Engineer: The binder covers a surface made mostly of beta strands and their neighbouring loops on an LppA-like lipoprotein from an unclassified Microbacterium, possibly just one domain of it.

The target sequence is MSSVAVLALTGFTMMGCAVAERPTLEQAKTETEAVMQLIADEVPDGVVKVVTPDPTYLACGDDTYYATLRWGVTPGPEFDGEAFVDALPGRLGKDFVVAETVDIKSPAVALDHASGALLDVKVLEVDGGIVVDLLGLTPCGVGQPPTE

The starting binder, a 75-residue minibinder, is MSFWEKIKEYLKKKNKKINEEALEEFKKDLDKIDLKDFEAFLKILKKNEEKLGIDQKIVRELLNIRFYFEFKAKK

Predicted starting complex, target first:
Amino acid sequence: MSSVAVLALTGFTMMGCAVAERPTLEQAKTETEAVMQLIADEVPDGVVKVVTPDPTYLACGDDTYYATLRWGVTPGPEFDGEAFVDALPGRLGKDFVVAETVDIKSPAVALDHASGALLDVKVLEVDGGIVVDLLGLTPCGVGQPPTE
Amino acid sequence: MSFWEKIKEYLKKKNKKINEEALEEFKKDLDKIDLKDFEAFLKILKKNEEKLGIDQKIVRELLNIRFYFEFKAKK
């Protein structure tokens, strides 16, 4: 895709993106859950628990909304959280890009997905066990949020 | 640097003309909840998102700032 530089002596502007059709809220949620499952699939012997079965929706500001999805994935024995997050981007492929975020002093990685979903992966100790905490923010979707 | 100071610093970096009255209201809302309560935090963000211009990427970063301070004292 060629970028258009607007020259002072020419009036042409060709920077028009075709407006992509937005997903519905349910489509965006389902697609983001599939993306989260790709990450969960990388957890050895991982068992997924949906932490927020009724997710909070936030506004994108143009009558679209996004969901905040949170899963906990319990790994099998001898799980190395630091090695896991270090290797994860390379295992996930080119649709995932590492994003910058504040250094949280735990094994963690933030990822941007080509769909527009934002993913955060954190390795936590909860009640004496290890959990891979997955946060997914869906792309903006069209529709009315189920609650509030 | 405290949790609130980090949040305020980040939001002001994202919007140099941010509404100071809205920031004070946001602080008061945050002071009323347990930061370990993920859904309560999201509800406060939802309440304040329009006034503060909190978009999806800002929410991601605010959640990570929350996490940093929530787990920083856990050693």

How do they meet?

Analyst: All structures and effects on binding here come from computer prediction, not laboratory measurement. The binder's third helix lies along the target's T52 to A59. Its fourth crosses target leucines L118, L135 and L137, the charged D112, D120 and K122, and the loop around V102.

Engineer: The starting design is the incumbent. What does F38L+E61Q+I65F+F67L do to the binder?

Analyst: It ranks worse. In the third helix, L38 keeps target R70 but loses the phenylalanine's reach to T52 and L135. In the fourth, Q61 gives up hydrogen bonds to target T101 and V102, F65 still touches V102, and L67 retains only K122. The interface thins in several places, so no single edit takes the blame.

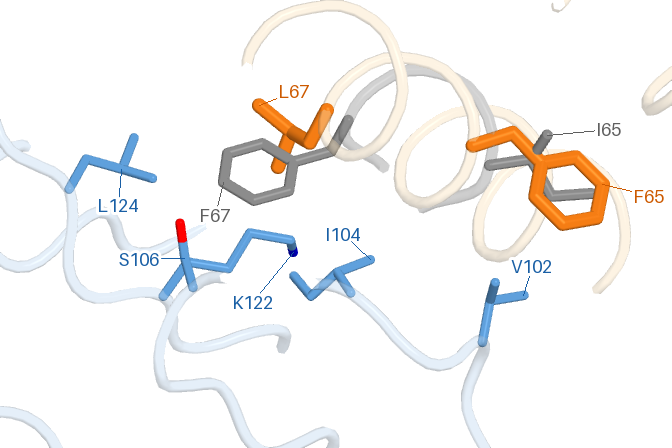
Binder edits F67L and I65F near target V102, I104, K122 and L124, with old side chains gray, new ones orange and target residues blue. These views use one predicted model apiece and draw its polar contacts as dashes; the discussion ignores those that don't recur across predictions.

Engineer: And L42H+E49P+E61Y+I65F?

Analyst: The predicted effect is strongly negative. H42 in the third helix keeps target T56 but loses T68. P49 drops the hydrogen bond to the backbone of target A59, and proline may also strain the helix. Y61 merely rests against target V102, while F65 has no stable partner.

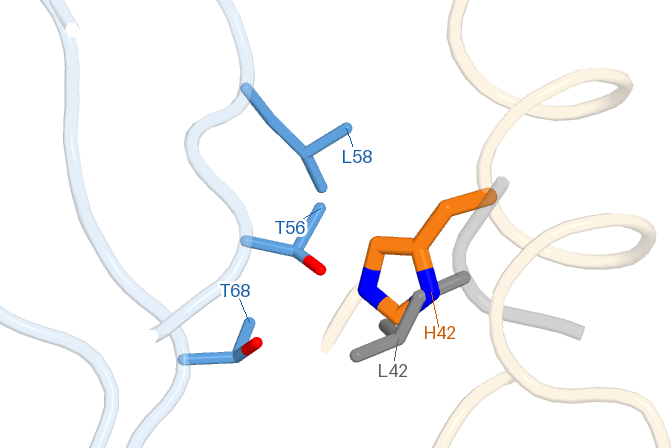
Binder edit L42H beside target T56, L58 and T68.

Engineer: What about L42Y+E49I?

Analyst: That pair is predicted to bind more weakly. Y42 still meets target T56 and T68, but I49 trades the A59 hydrogen bond for nonpolar contact with target L58. Binder F38 and E39 also lose contacts, suggesting that the bulky tyrosine may crowd this helix.

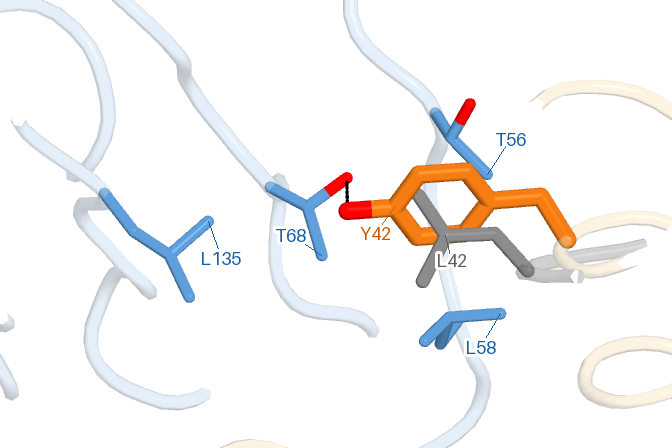
Binder edit L42Y among target T56, L58, T68 and L135.

Engineer: How does F38H+K46S+E49R+K57D fare?

Analyst: It ranks far worse. H38 only grazes target T52, short S46 loses the hydrogen bond to target Y57's backbone, and R49 loses the one to A59. D57, like the lysine before it, hardly reaches target L118. The likely cause is the third helix giving up so much of its hold.

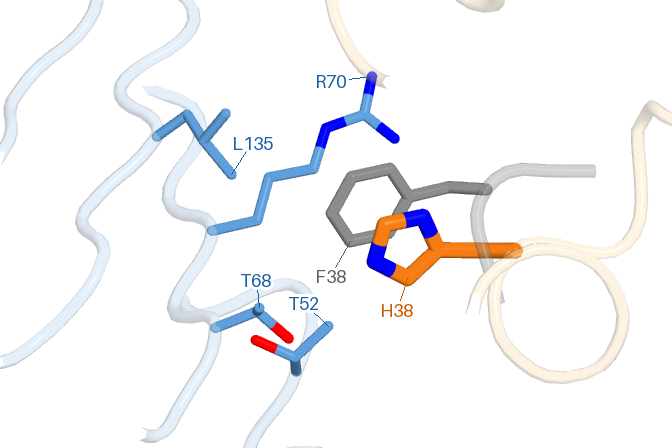
Binder edit F38H with target T52, T68, R70 and L135.

Engineer: Suppose the edits are E61K+F67L.

Analyst: They are predicted to be harmless, with no real gain, so the incumbent stays. K61 touches target V102 without the glutamate's hydrogen bonds, and L67 keeps K122 and L124 while releasing I104. Apparently neither those bonds nor the aromatic ring is essential.

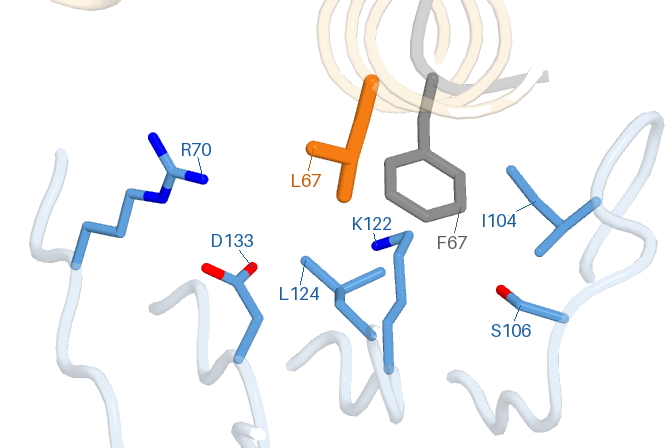
Binder edit F67L near target I104, K122 and L124.

Engineer: What comes of Q56R+L63D, both in the fourth helix?

Analyst: The design ranks better and becomes the incumbent. R56 stays against target Y66 and L118 and keeps the hydrogen bond to T138's backbone, exchanging the one to L137 for one to G116. D63 retains the leucine's contact with target L135 and adds salt bridges to R70 and K122. Pairing with those positive charges plausibly outweighs having target D120 nearby, though the two edits share the credit.

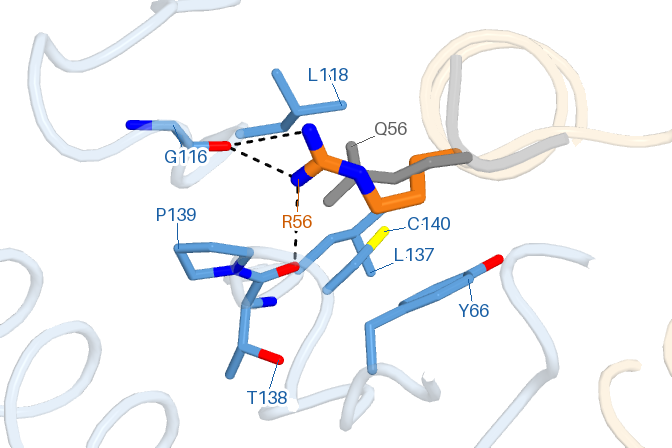
Binder edit Q56R with target Y66, G116, L118 and T138.

Engineer: From that design, what does D63T+R66D give?

Analyst: Its predicted effect is negative. Neutral T63 cannot form the salt bridges and has just a hydrogen bond through backbone to target K122. D66 removes a positive charge beside target R70 but finds no lasting partner, and the binder shifts. Relieving that repulsion seems not to repay the lost pairing.

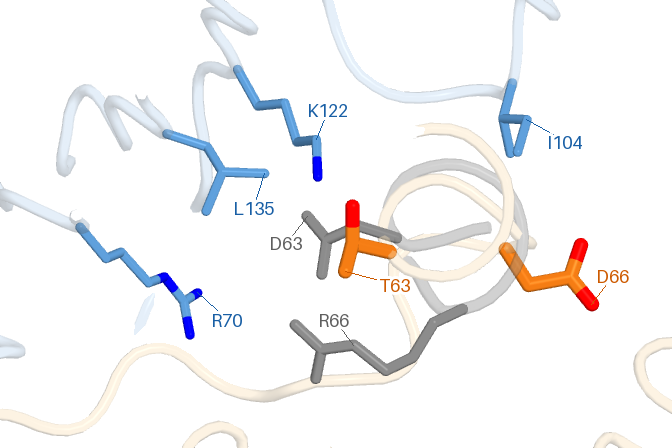
Binder edits D63T and R66D near target R70, K122 and L135.

Engineer: And E61A+A73D?

Analyst: The ranking hardly moves, and neither edit is kept. A61 abandons the hydrogen bonds to target T101 and V102, and D73, in the binder's tail, leaves target K105 and S106. Both sets of contacts look dispensable.

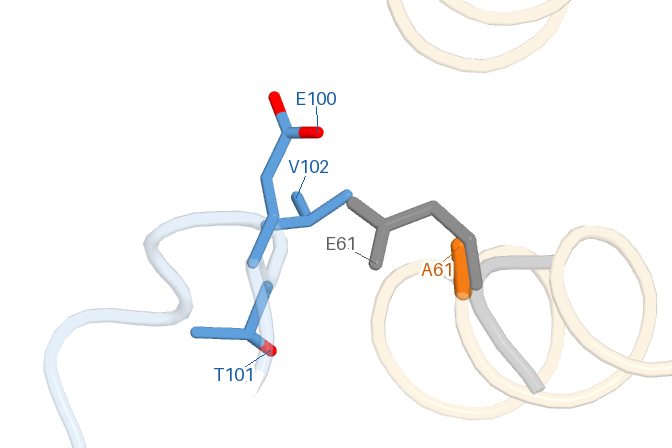
Binder edit E61A beside target E100, T101 and V102.

Engineer: How about K6L+F38S+F67H+A73E?

Analyst: Weaker binding is predicted. Small S38 keeps target R70 but loses T52, while H67 leaves R70 and gains a hydrogen bond to K122. L6, in the first helix, loses a faint touch on target V102, and E73 lets go of K105 and S106. The missing ring at 38 is a plausible cause, but it is not isolated.

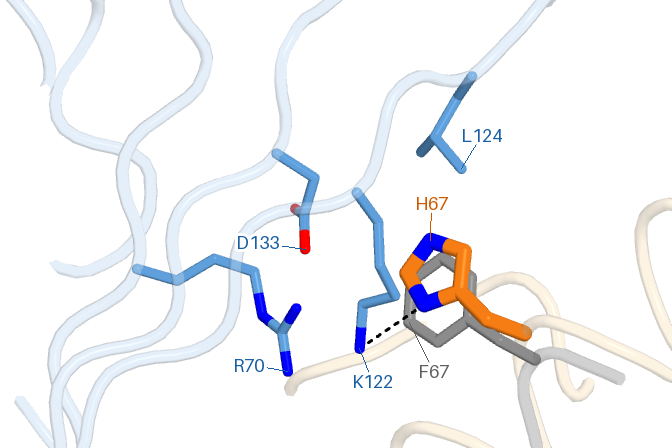
Binder edit F67H near target R70, K122 and L124.

Engineer: What happens with R60M+F67K?

Analyst: The predicted effect is neutral, leaving the incumbent in place. Binder R60 has a salt bridge to target D112 and hydrogen bonds to the backbone of L111 and L119. M60 instead spreads over target L118, L119, D120, L135 and L137, so nonpolar contact may compensate. K67 still touches target K122 but brings a positive charge near R70.

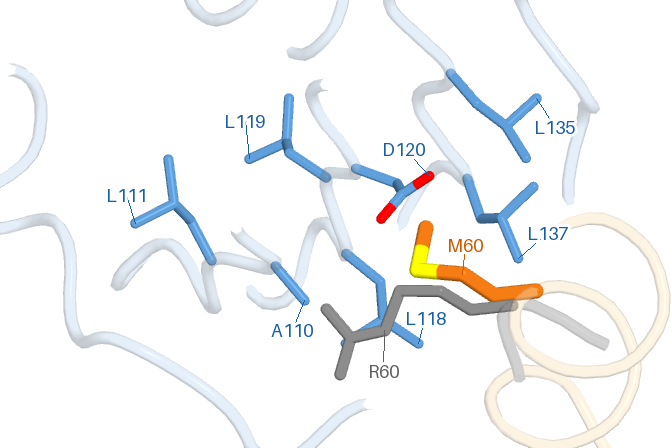
Binder edit R60M among target L111, L118, L119, D120, L135 and L137.

Engineer: And R56L+R60E?

Analyst: That is predicted to be very harmful. The binder has no reliable placement, so its new contacts cannot be read. Leucine cannot donate R56's side-chain hydrogen bonds, and glutamate would presumably be repelled by target D112 and D120.

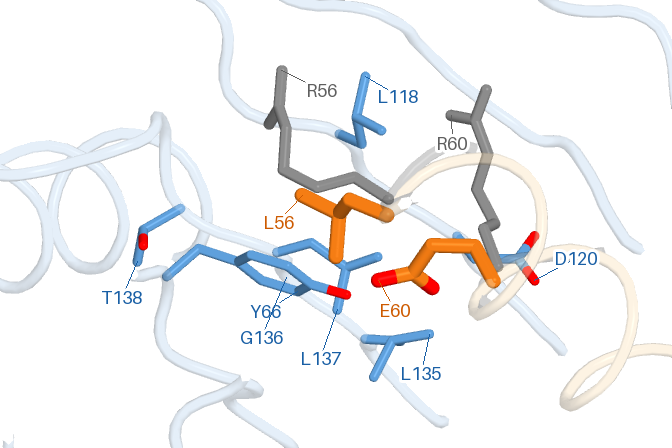
Binder edits R60E and R56L, laid onto the earlier design's pose, near target Y66, L118, D120 and T138.

Engineer: What about R56V+R60G?

Analyst: This ranks far worse, again without a trustworthy binding position. Valine is short and nonpolar, while glycine has no side chain and tends to destabilize helices. Probably too little remains to cover the area around target L118 that both arginines occupy in the incumbent.

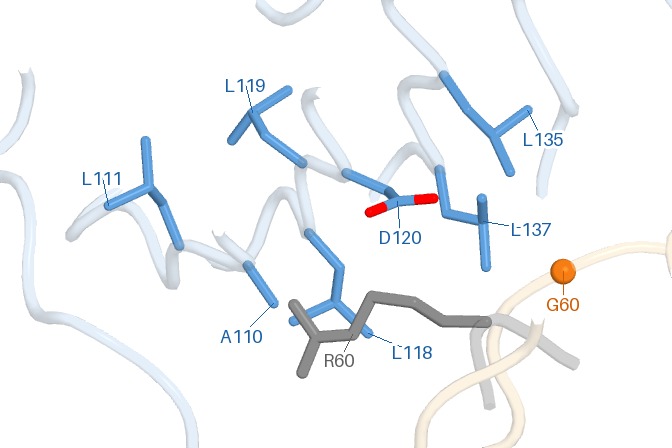
Binder edit R60G with target A110, L118, D120 and L137.

Engineer: How does D63L+F67E compare?

Analyst: It is predicted to bind more weakly. L63 keeps target L135 but forfeits the salt bridges to R70 and K122. E67 pairs with K122, yet loses L124 and approaches the negative D133. This supports a role for binder D63, though the edit at 67 could also contribute.

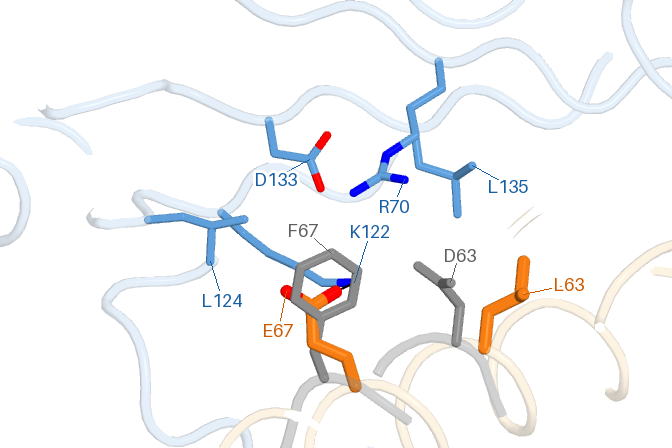
Binder edits F67E and D63L near target R70, K122, L124, D133 and L135.

Engineer: What does E49M+K57S+K72H+K74M do?

Analyst: It ranks about level and is not carried forward. M49 swaps target A59 for L58, and S57 loses a salt bridge to target D112. In the tail, H72 drifts off target E125, whereas M74 settles against L124 and E125. Gains and losses may cancel.

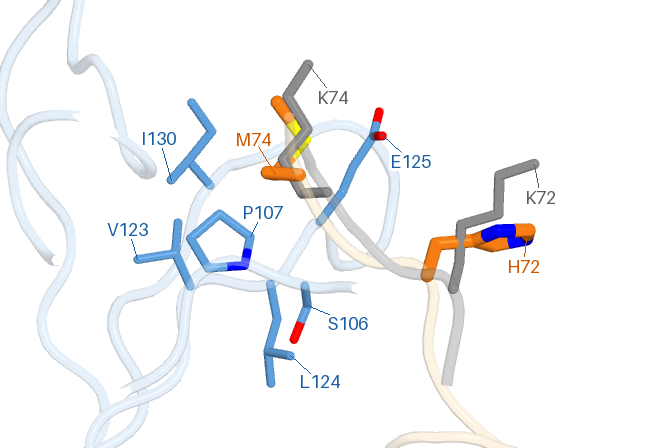
Binder edits K74M and K72H near target V123, L124, E125 and I130.

Engineer: And K46R+F67I?

Analyst: These edits are predicted to be helpful together, giving a new incumbent. R46 preserves the lysine's contacts with target Y57 and L58 and adds a salt bridge to E148. I67 covers target K122 and L124 but leaves R70. Arginine's longer reach may matter, though neither edit appears alone.

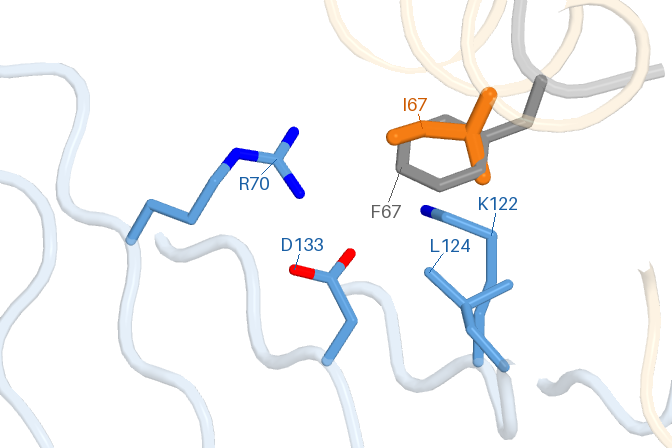
Binder edit F67I with target R70, K122, L124 and D133.

Engineer: Building on that, what about L42A+E49Q+K74A+K75R?

Analyst: Tighter binding is predicted, and all four carry forward. A42 touches target T56 and vacates T68, which binder F38 now reaches, so a small residue may let the helix settle. Q49 keeps the A59 hydrogen bond and adds target L58. A74 forms a backbone-to-backbone hydrogen bond with target V123, while R75 only brushes G81. No edit can be singled out.

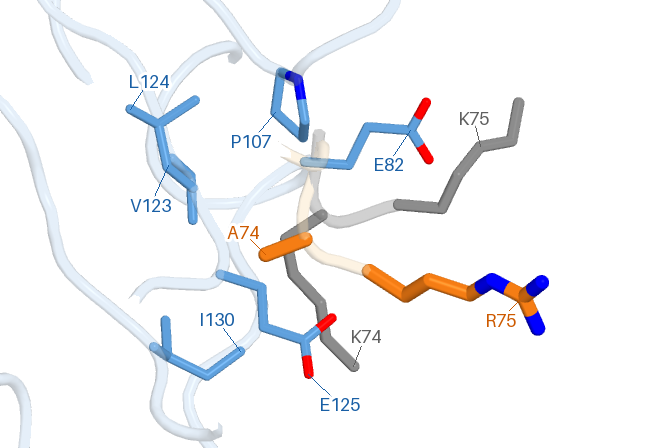
Binder edits K74A and K75R near target E82, V123, L124 and E125.

Engineer: Which design is best overall?

Analyst: That incumbent, carrying Q56R+L63D, K46R+F67I and L42A+E49Q+K74A+K75R. It ranks far better than the start, with a confidently predicted interface.

Its sequence is MSFWEKIKEYLKKKNKKINEEALEEFKKDLDKIDLKDFEAFAKILRKNQEKLGIDRKIVRELDNIRIYFEFKAAR

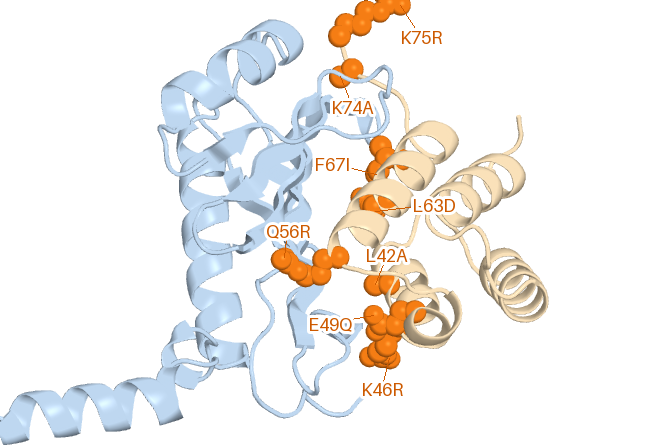
The whole final complex, with the target pale blue, the binder pale orange and side chains that differ from the start as orange spheres.

Engineer: So what does this target want from a binder?

Analyst: With the caution that edits always come in groups, the predictions favor a fourth helix built around binder positions 56, 60 and 63. Position 56 suits a long hydrogen-bond donor reaching the backbone of target G116 and T138. Position 60 suits a long side chain, either arginine pairing with target D112 or methionine covering the leucines. Position 63 suits aspartate facing target R70.

On the third helix, they favor phenylalanine at 38, a small residue at 42, arginine at 46 along target T56 and L58, and glutamine at 49 bonding to A59's backbone. The salt bridge from binder R46 to target E148 is absent from the final model, so it is less dependable. A nonpolar residue at binder 67 suits target L124, and alanine at 74 fits a tail that pairs with the target's V123 to E125 strand. Binder position 61 appears tolerant.

The predictions argue against replacing both arginines at 56 and 60 with short or acidic residues, removing the charge at 63, giving up phenylalanine at 38, or putting a ring at 42.